Scientist: The binder covers a helical stretch of its target, a lysozyme inhibitor LprI family protein from Xanthomonas, along with neighbouring loops. The binder is an antibody Fv.

The target sequence is: MDLATTAQSNACWTKEVAQSQAHLNDYLQAARTRALTDFGLSADAFDAAQAAWRTYSERQCGNVRVLWGTASVALAKAASCRVDLNDQRSHDLWKSYLTYADRTPSIMPEPALRSGK

The starting Fv is: VH: EVQLQESGPSLVKPSQTLSLTCSVTGDSITSGLWSWIRKFPGNKLEYMGYINTDGETDYHPSLKSRISITRDTSKNQYYLQLNSVTTEDTATYYCARNPGDYWGQGTSVTVSS VL: DIVLTQSPATLSVTPGDSVSLSCRASQSVMPFLHWYQQKSHESPRLLIKYANTRVSGIPSRFSGSGSGTDFTLSINSVETEDFGMYFCQQTFNFPYTFGGGTKLEIK

Structure prediction before any mutation:
Amino acid sequence: MDLATTAQSNACWTKEVAQSQAHLNDYLQAARTRALTDFGLSADAFDAAQAAWRTYSERQCGNVRVLWGTASVALAKAASCRVDLNDQRSHDLWKSYLTYADRTPSIMPEPALRSGK
Amino acid sequence: EVQLQESGPSLVKPSQTLSLTCSVTGDSITSGLWSWIRKFPGNKLEYMGYINTDGETDYHPSLKSRISITRDTSKNQYYLQLNSVTTEDTATYYCARNPGDYWGQGTSVTVSS
Amino acid sequence: DIVLTQSPATLSVTPGDSVSLSCRASQSVMPFLHWYQQKSHESPRLLIKYANTRVSGIPSRFSGSGSGTDFTLSINSVETEDFGMYFCQQTFNFPYTFGGGTKLEIK
């Protein structure tokens, strides 16, 4: 994400974070539904794993922001961290819950990962 | 090759308890979601309830006061108990694994005095 | 409860005809919509899972499509073995529910 001003960069990253979160929410809902209905996983077991991931992701990206301190790009680095973790989580949920062991097409499309970062 | 087999009485008197057994081979009932489903005269299907990996159950709201689904993991069997039956409970009863990829053959149960 | 409305209730066809069976949900259930066939004195047979995925061993003349609330099972060139009942089922929210069925019968 290469932008002319800090304000423009922050606005762009806010949009990117919101999009990655909405994307994750879609995969989360479908993965949870299948985990419960097909695999018989308890709601508590699924939700505890997601809560642990959320705590991890918040701390990790918080540390990234601290790493950059007062630098003008600190918010962009934290936002990029959030997007990368959201996208990886969407992919992990897809792989674990929304695919088949054979070559049958997955229940939902494979979520994209940001390339070249 | 998961296989499910229902067993139990074909005739039950009104007000009595219907008890059915599902015997499962080819997979452990501690993995997956294991269901009881019934088909009424007139080809209506009703999902009665399930038992999950942790032994937790959930039941169709219309049945929750009189249904019980239990299991015996050492026998790889799970059970349906339906209390206080009426003639409206006359149906073919199936055990099945979600999402419906394996079904038992079905057992016809008539509730009649 | 999510209501699934199947139409028509009965569909009379000649072998070789192509047909479409409808299932409409009272709210969005995509992709958690499944199709079953049940012949007389048999257990239900899963044909299509997750709206559009044909189960292994099911003939290619069966296909599923749909989005949101409107779902279709298509049978291309009906064969004599295809006559029987067809049910849709949702597994999006408990209680899981079935449609009322469509009877496919010989004309």

Colleague: Numbering runs sequentially along each chain, heavy (HC) and light (LC). All structures and binding effects here are computed estimates that experiments would have to confirm.

Scientist: Take HC L33Y with HC N98D. L33 rests against target T37 and G40, and N98 hydrogen-bonds to the T37 backbone. Is predicted binding preserved, improved or reduced?

Colleague: Sharply reduced, with no reliable pose. Tyrosine may be too bulky, and aspartate cannot donate a hydrogen bond as asparagine can, but the pair leaves the cause open.

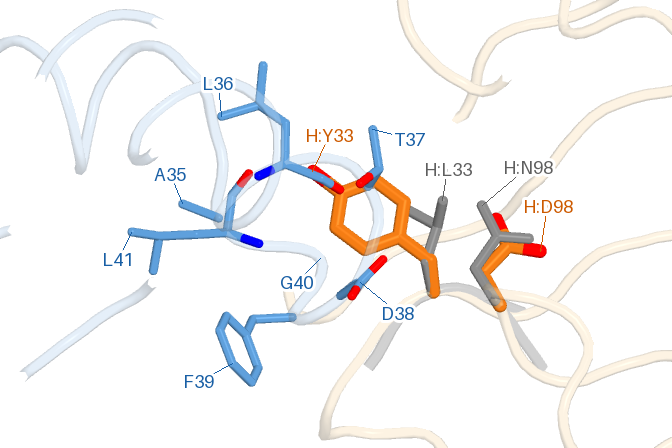
HC L33Y and N98D laid onto the earlier pose near target T37 and G40, with old side chains gray, new ones orange and target residues blue. Each close-up shows one of several predicted models, with close polar atoms joined by dashes; the text follows the consensus of the predictions, so the two can differ.

Scientist: HC T53 nestles against target G40 and hydrogen-bonds to its backbone. Is it fair to say HC T53Y outperforms the baseline?

Colleague: No, it is predicted to underperform badly, and its placement is uncertain. Glycine lets a partner approach closely, which probably suits a small hydroxyl side chain better than a large ring.

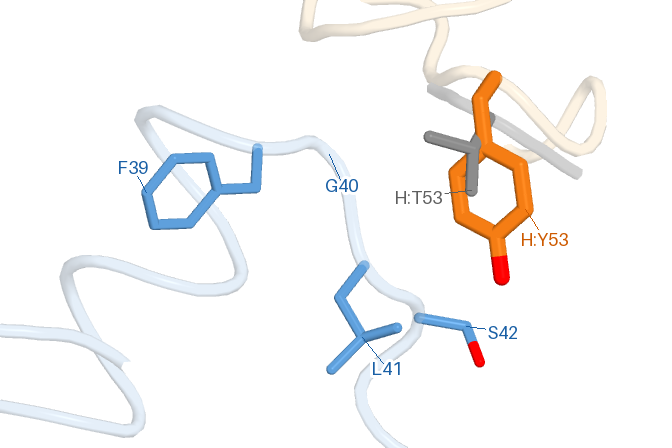
HC T53Y beside target F39, G40 and S42.

Scientist: Does HC T53R with HC P99H undermine the baseline? T53 holds target G40, and P99 lies against target D38.

Colleague: Yes, severely, in the prediction, and no convincing complex emerges. Arginine may crowd G40 as tyrosine seems to, though the histidine could also be responsible.

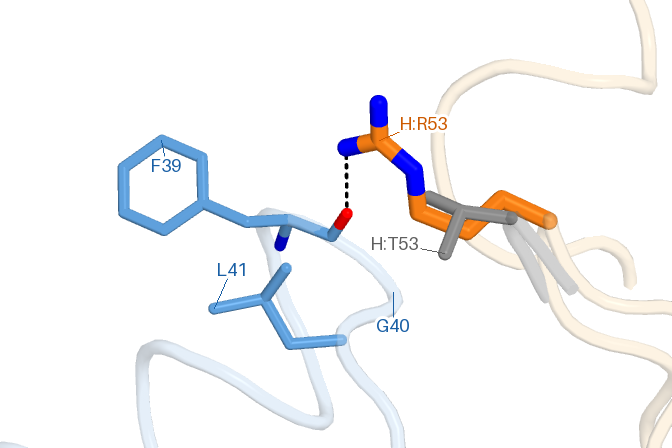
HC T53R near target F39, G40 and L41.

Scientist: LC T91 grazes target T33 and T37, while LC Y96 presses on T37. Is the variant with LC T91Y and Y96F expected to bind worse?

Colleague: Yes, worse. Both new residues keep similar contacts, and LC M30 reaches target A30 and M108, but HC G32 loses its backbone hydrogen bond to target F39. The binder may shift, though neither substitution can be singled out.

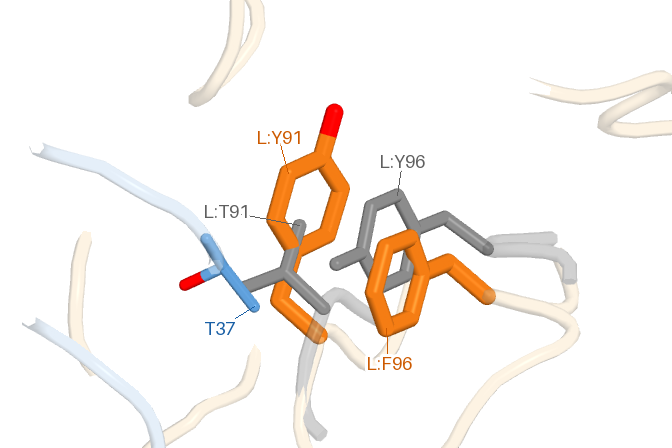
LC T91Y and Y96F around target T37.

Scientist: LC Y50 hydrogen-bonds to target R34 and D38 and leans on Y100 and I107. What does LC Y50R do to predicted binding?

Colleague: It reduces it greatly, leaving no dependable pose. Arginine could pair with D38 in principle, but it would bring positive charge near R34 and give up the ring against Y100 and I107.

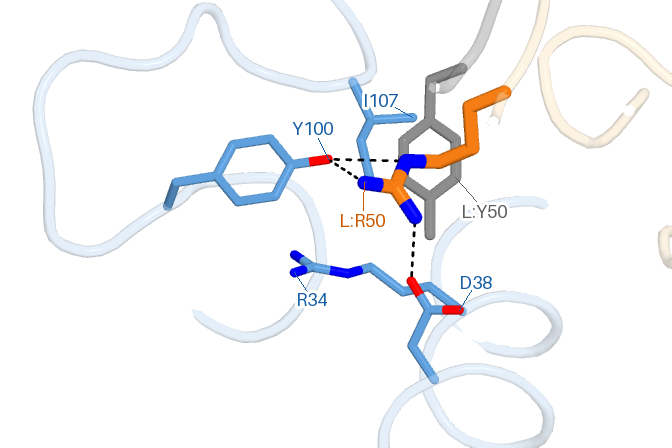
LC Y50R among target R34, D38, Y100 and I107.

Scientist: Would HC L33Y alone, replacing the leucine against target T37 and G40, outperform the baseline?

Colleague: No, it is predicted to fall far short, again without a settled pose. So this substitution is damaging by itself, probably because the space fits leucine but not tyrosine. The effect of HC N98D remains unknown.

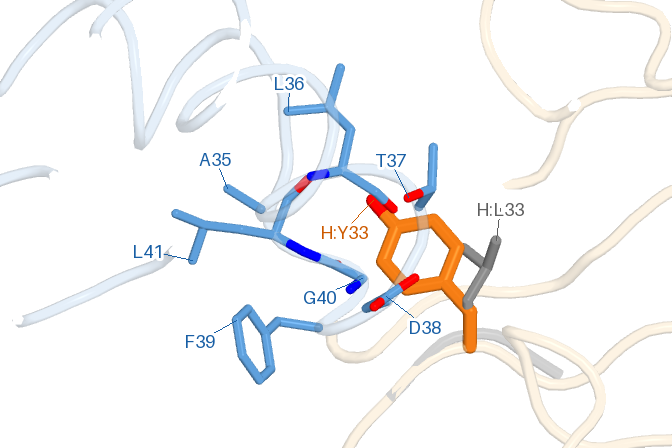
HC L33Y laid onto the earlier pose beside target T37 and G40.

Scientist: LC F32 covers target A30, T33 and R34, and LC T91 brushes T33 and T37. Do LC F32H and T91Q undermine that?

Colleague: Yes, predicted binding falls, and the pose is unclear. A smaller, polar ring may cover this helix face less well, or glutamine may not fit at 91.

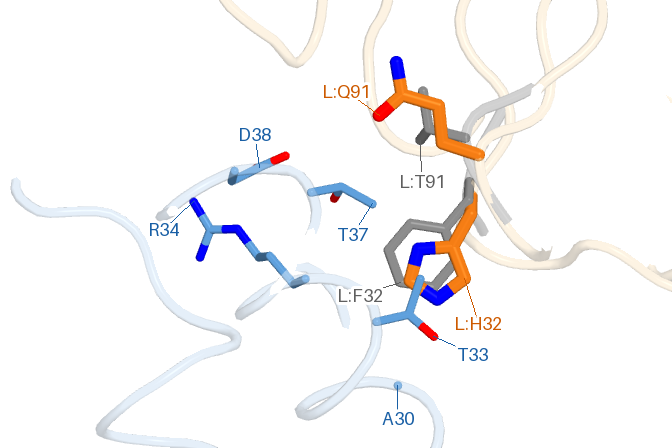
LC F32H and T91Q facing target A30, T33, R34 and T37.

Scientist: HC D54 hydrogen-bonds to target S42. Is HC D54Q going to bind worse?

Colleague: No, it is predicted to bind better and becomes the baseline. Glutamine only skims S42, so the contacts don't explain the gain. Removing a negative charge near a loop flanked by target D38 and D44 may help.

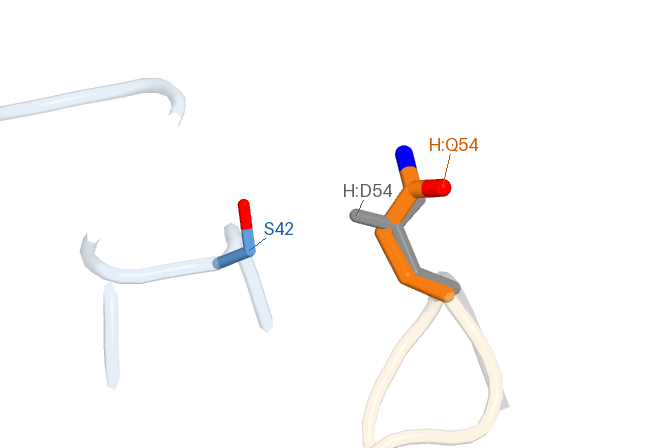
HC D54Q beside target S42.

Scientist: LC P31 sits against target I107, and LC Y96 against T37. With LC P31V and Y96L, is predicted binding preserved, improved or reduced?

Colleague: Improved, and both carry forward. V31 hardly reaches I107 and L96 has no consistent target contact, but LC M30 now meets target Q29, A30 and M108. The loops may settle more comfortably. Still, M30 also gained contacts in the weaker T91Y and Y96F variant, so those alone are no explanation.

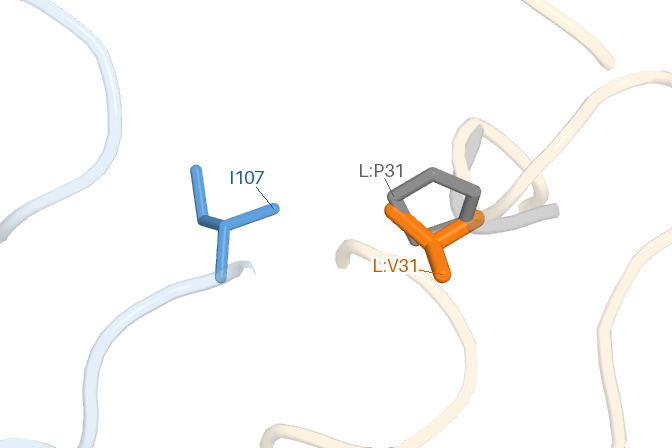
LC P31V near target I107.

Scientist: HC P99 contacts target D38, while LC Y50 bonds to R34 and D38 and lies against R34, Y100 and I107. Do HC P99R and LC Y50L together outperform the baseline?

Colleague: No, the prediction is far poorer and gives no trustworthy pose. Leucine cannot make those side-chain hydrogen bonds, and arginine removes proline's constraint on the loop. Either could matter.

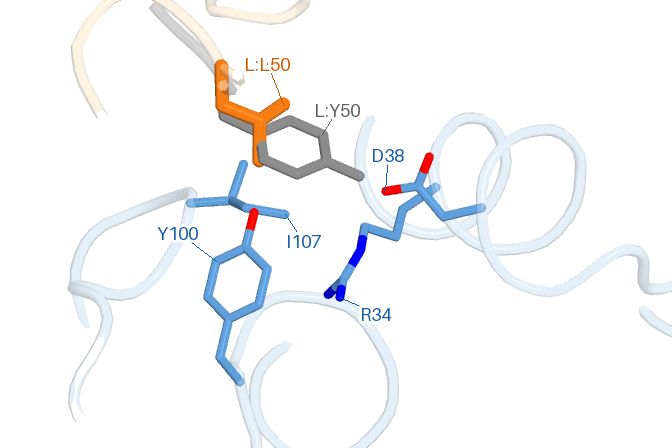
LC Y50L among target R34, D38, Y100 and I107.

Scientist: On the light chain, T53 touches target Y100. Does LC T53V undermine the baseline?

Colleague: Yes, predicted binding weakens. Valine contacts target T104 instead of Y100. Since the two side chains are similar in shape, threonine's hydroxyl may help position it, although it shows no hydrogen bond to the target.

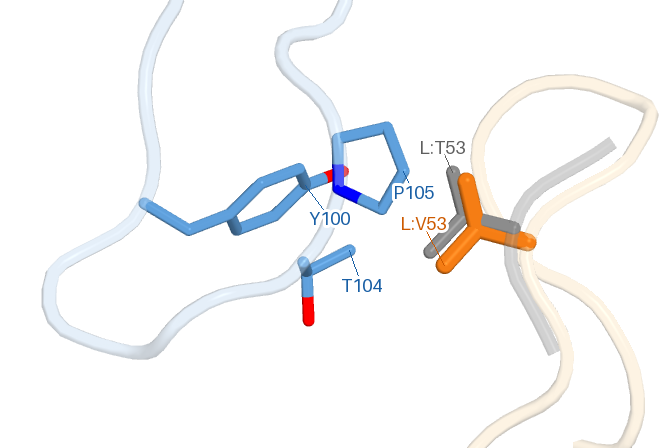
LC T53V near target Y100, T104 and P105.

Scientist: LC F92 rests on target Q29. Is LC F92M expected to bind worse?

Colleague: No, about equally, so the baseline keeps phenylalanine. Methionine also rests on Q29, suggesting that nonpolar bulk serves here with or without a ring.

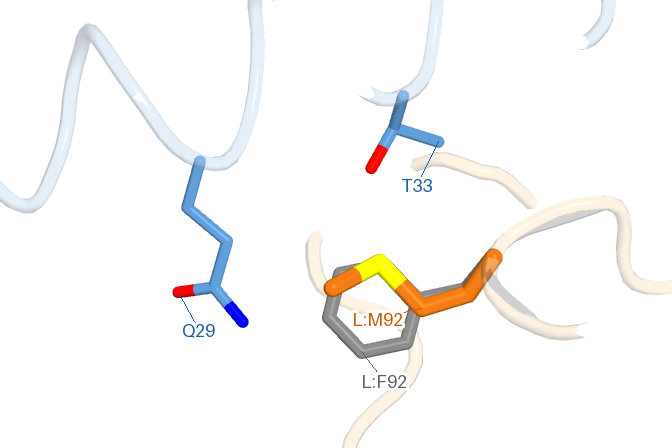
LC F92M beside target Q29 and T33.

Scientist: In this baseline, HC G32 lightly touches target D38, F39 and G40, and HC P99 sits against D38. How does predicted binding respond to HC G32Y with P99G?

Colleague: It drops steeply. Y32 adds no firmer contact, and G99 merely grazes target T37. HC N98 moves against D38 but loses its bond to the T37 backbone, LC Y50 loses its bond to R34, and LC T53 leaves Y100. A loosened loop or a crowding tyrosine could be disturbing both chains.

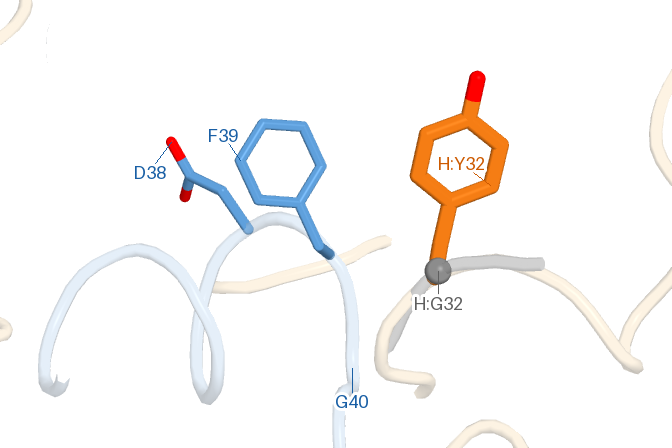
HC G32Y beside target D38, F39 and G40.

Scientist: HC N52 lies against target G40, and LC Y50 spans R34, D38, Y100 and I107. Is it fair to say HC N52Q with LC Y50W outperforms the baseline?

Colleague: No, it is predicted to do far worse, with no clear placement. Both side chains grow, so crowding at either site is plausible.

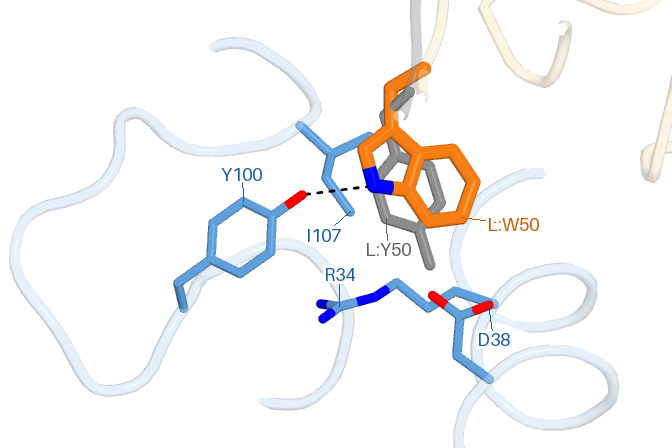
LC Y50W among target R34, D38, Y100 and I107.

Scientist: LC M30 contacts target Q29, A30 and M108, while LC Y50 bonds to R34 and D38 and leans on Y100 and I107. Do LC M30L and Y50H undermine that arrangement?

Colleague: No, they build on it in the prediction, and both enter the baseline. L30 keeps Q29 and A30 but lets go of M108. H50 gives up R34, hydrogen-bonds to D38 and Y100, and still lies against Y100 and I107. HC Q54 also settles against target S42. A compact ring that can hydrogen-bond may suit position 50, as arginine and leucine lack a ring and tryptophan is bulkier, but the gain belongs to the pair.

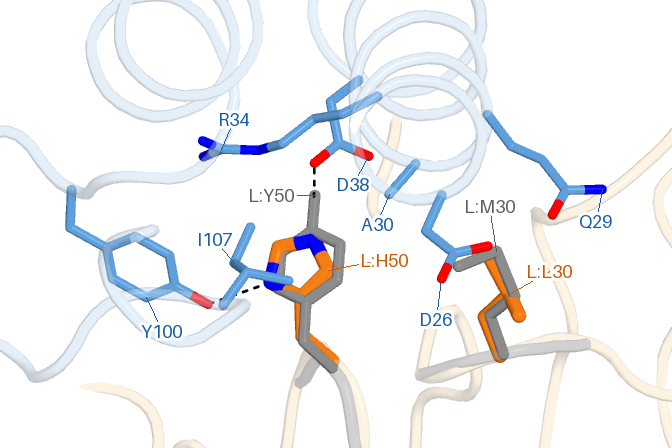
LC Y50H and M30L with target Q29, A30, R34, D38, Y100 and I107.

Scientist: HC Q54 now rests on target S42, and HC P99 on D38. Is HC Q54L with P99K going to bind worse?

Colleague: Yes, far worse by prediction. L54 scarcely meets S42, and K99 just brushes target T37 without pairing with D38. Every variant replacing P99 fares badly, hinting that proline shapes this loop, though each also carries another substitution.

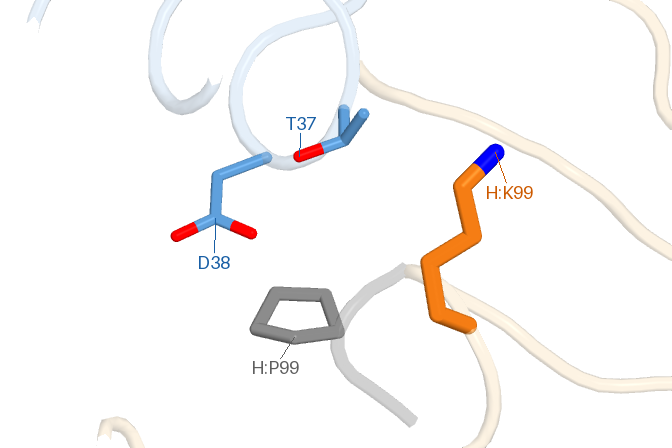
HC P99K near target T37 and D38.

Scientist: Which design comes out best overall?

Colleague: The one with HC D54Q and LC M30L, P31V, Y50H and Y96L. It is predicted to bind far better than the start, with moderate confidence in its interface.

Its sequence is: VH: EVQLQESGPSLVKPSQTLSLTCSVTGDSITSGLWSWIRKFPGNKLEYMGYINTQGETDYHPSLKSRISITRDTSKNQYYLQLNSVTTEDTATYYCARNPGDYWGQGTSVTVSS VL: DIVLTQSPATLSVTPGDSVSLSCRASQSVLVFLHWYQQKSHESPRLLIKHANTRVSGIPSRFSGSGSGTDFTLSINSVETEDFGMYFCQQTFNFPLTFGGGTKLEIK

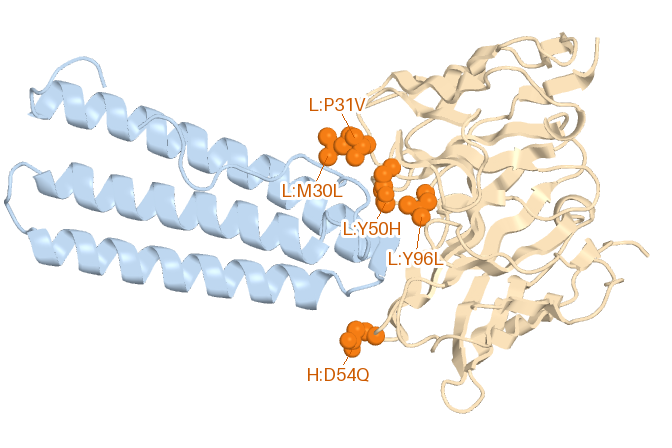
The final complex, with the target pale blue, the binder pale orange and side chains differing from the start as orange spheres.

Scientist: So what does this target want from a binder?

Colleague: The predictions favor a close fit around target T37 to G40. That means leucine at HC 33 and a small hydroxyl side chain at HC 53, alongside the retained HC N52, N98 and P99. Near target S42, neutral glutamine at HC 54 is favored over aspartate. HC E56 remains close to the like-charged target D44, an untested possible drawback.

On the light chain, they favor a modest, hydrogen-bonding ring at 50 to bridge target D38 and Y100, with threonine at 53 beside Y100. Nonpolar side chains at LC 30, 32, 92 and 94 cover the target helix from Q29 to T37, and 92 accepts either phenylalanine or methionine.

They argue against tyrosine at HC 33 or 53, arginine at LC 50 and valine at LC 53. Less certainly, they discourage replacing HC P99 or enlarging LC T91.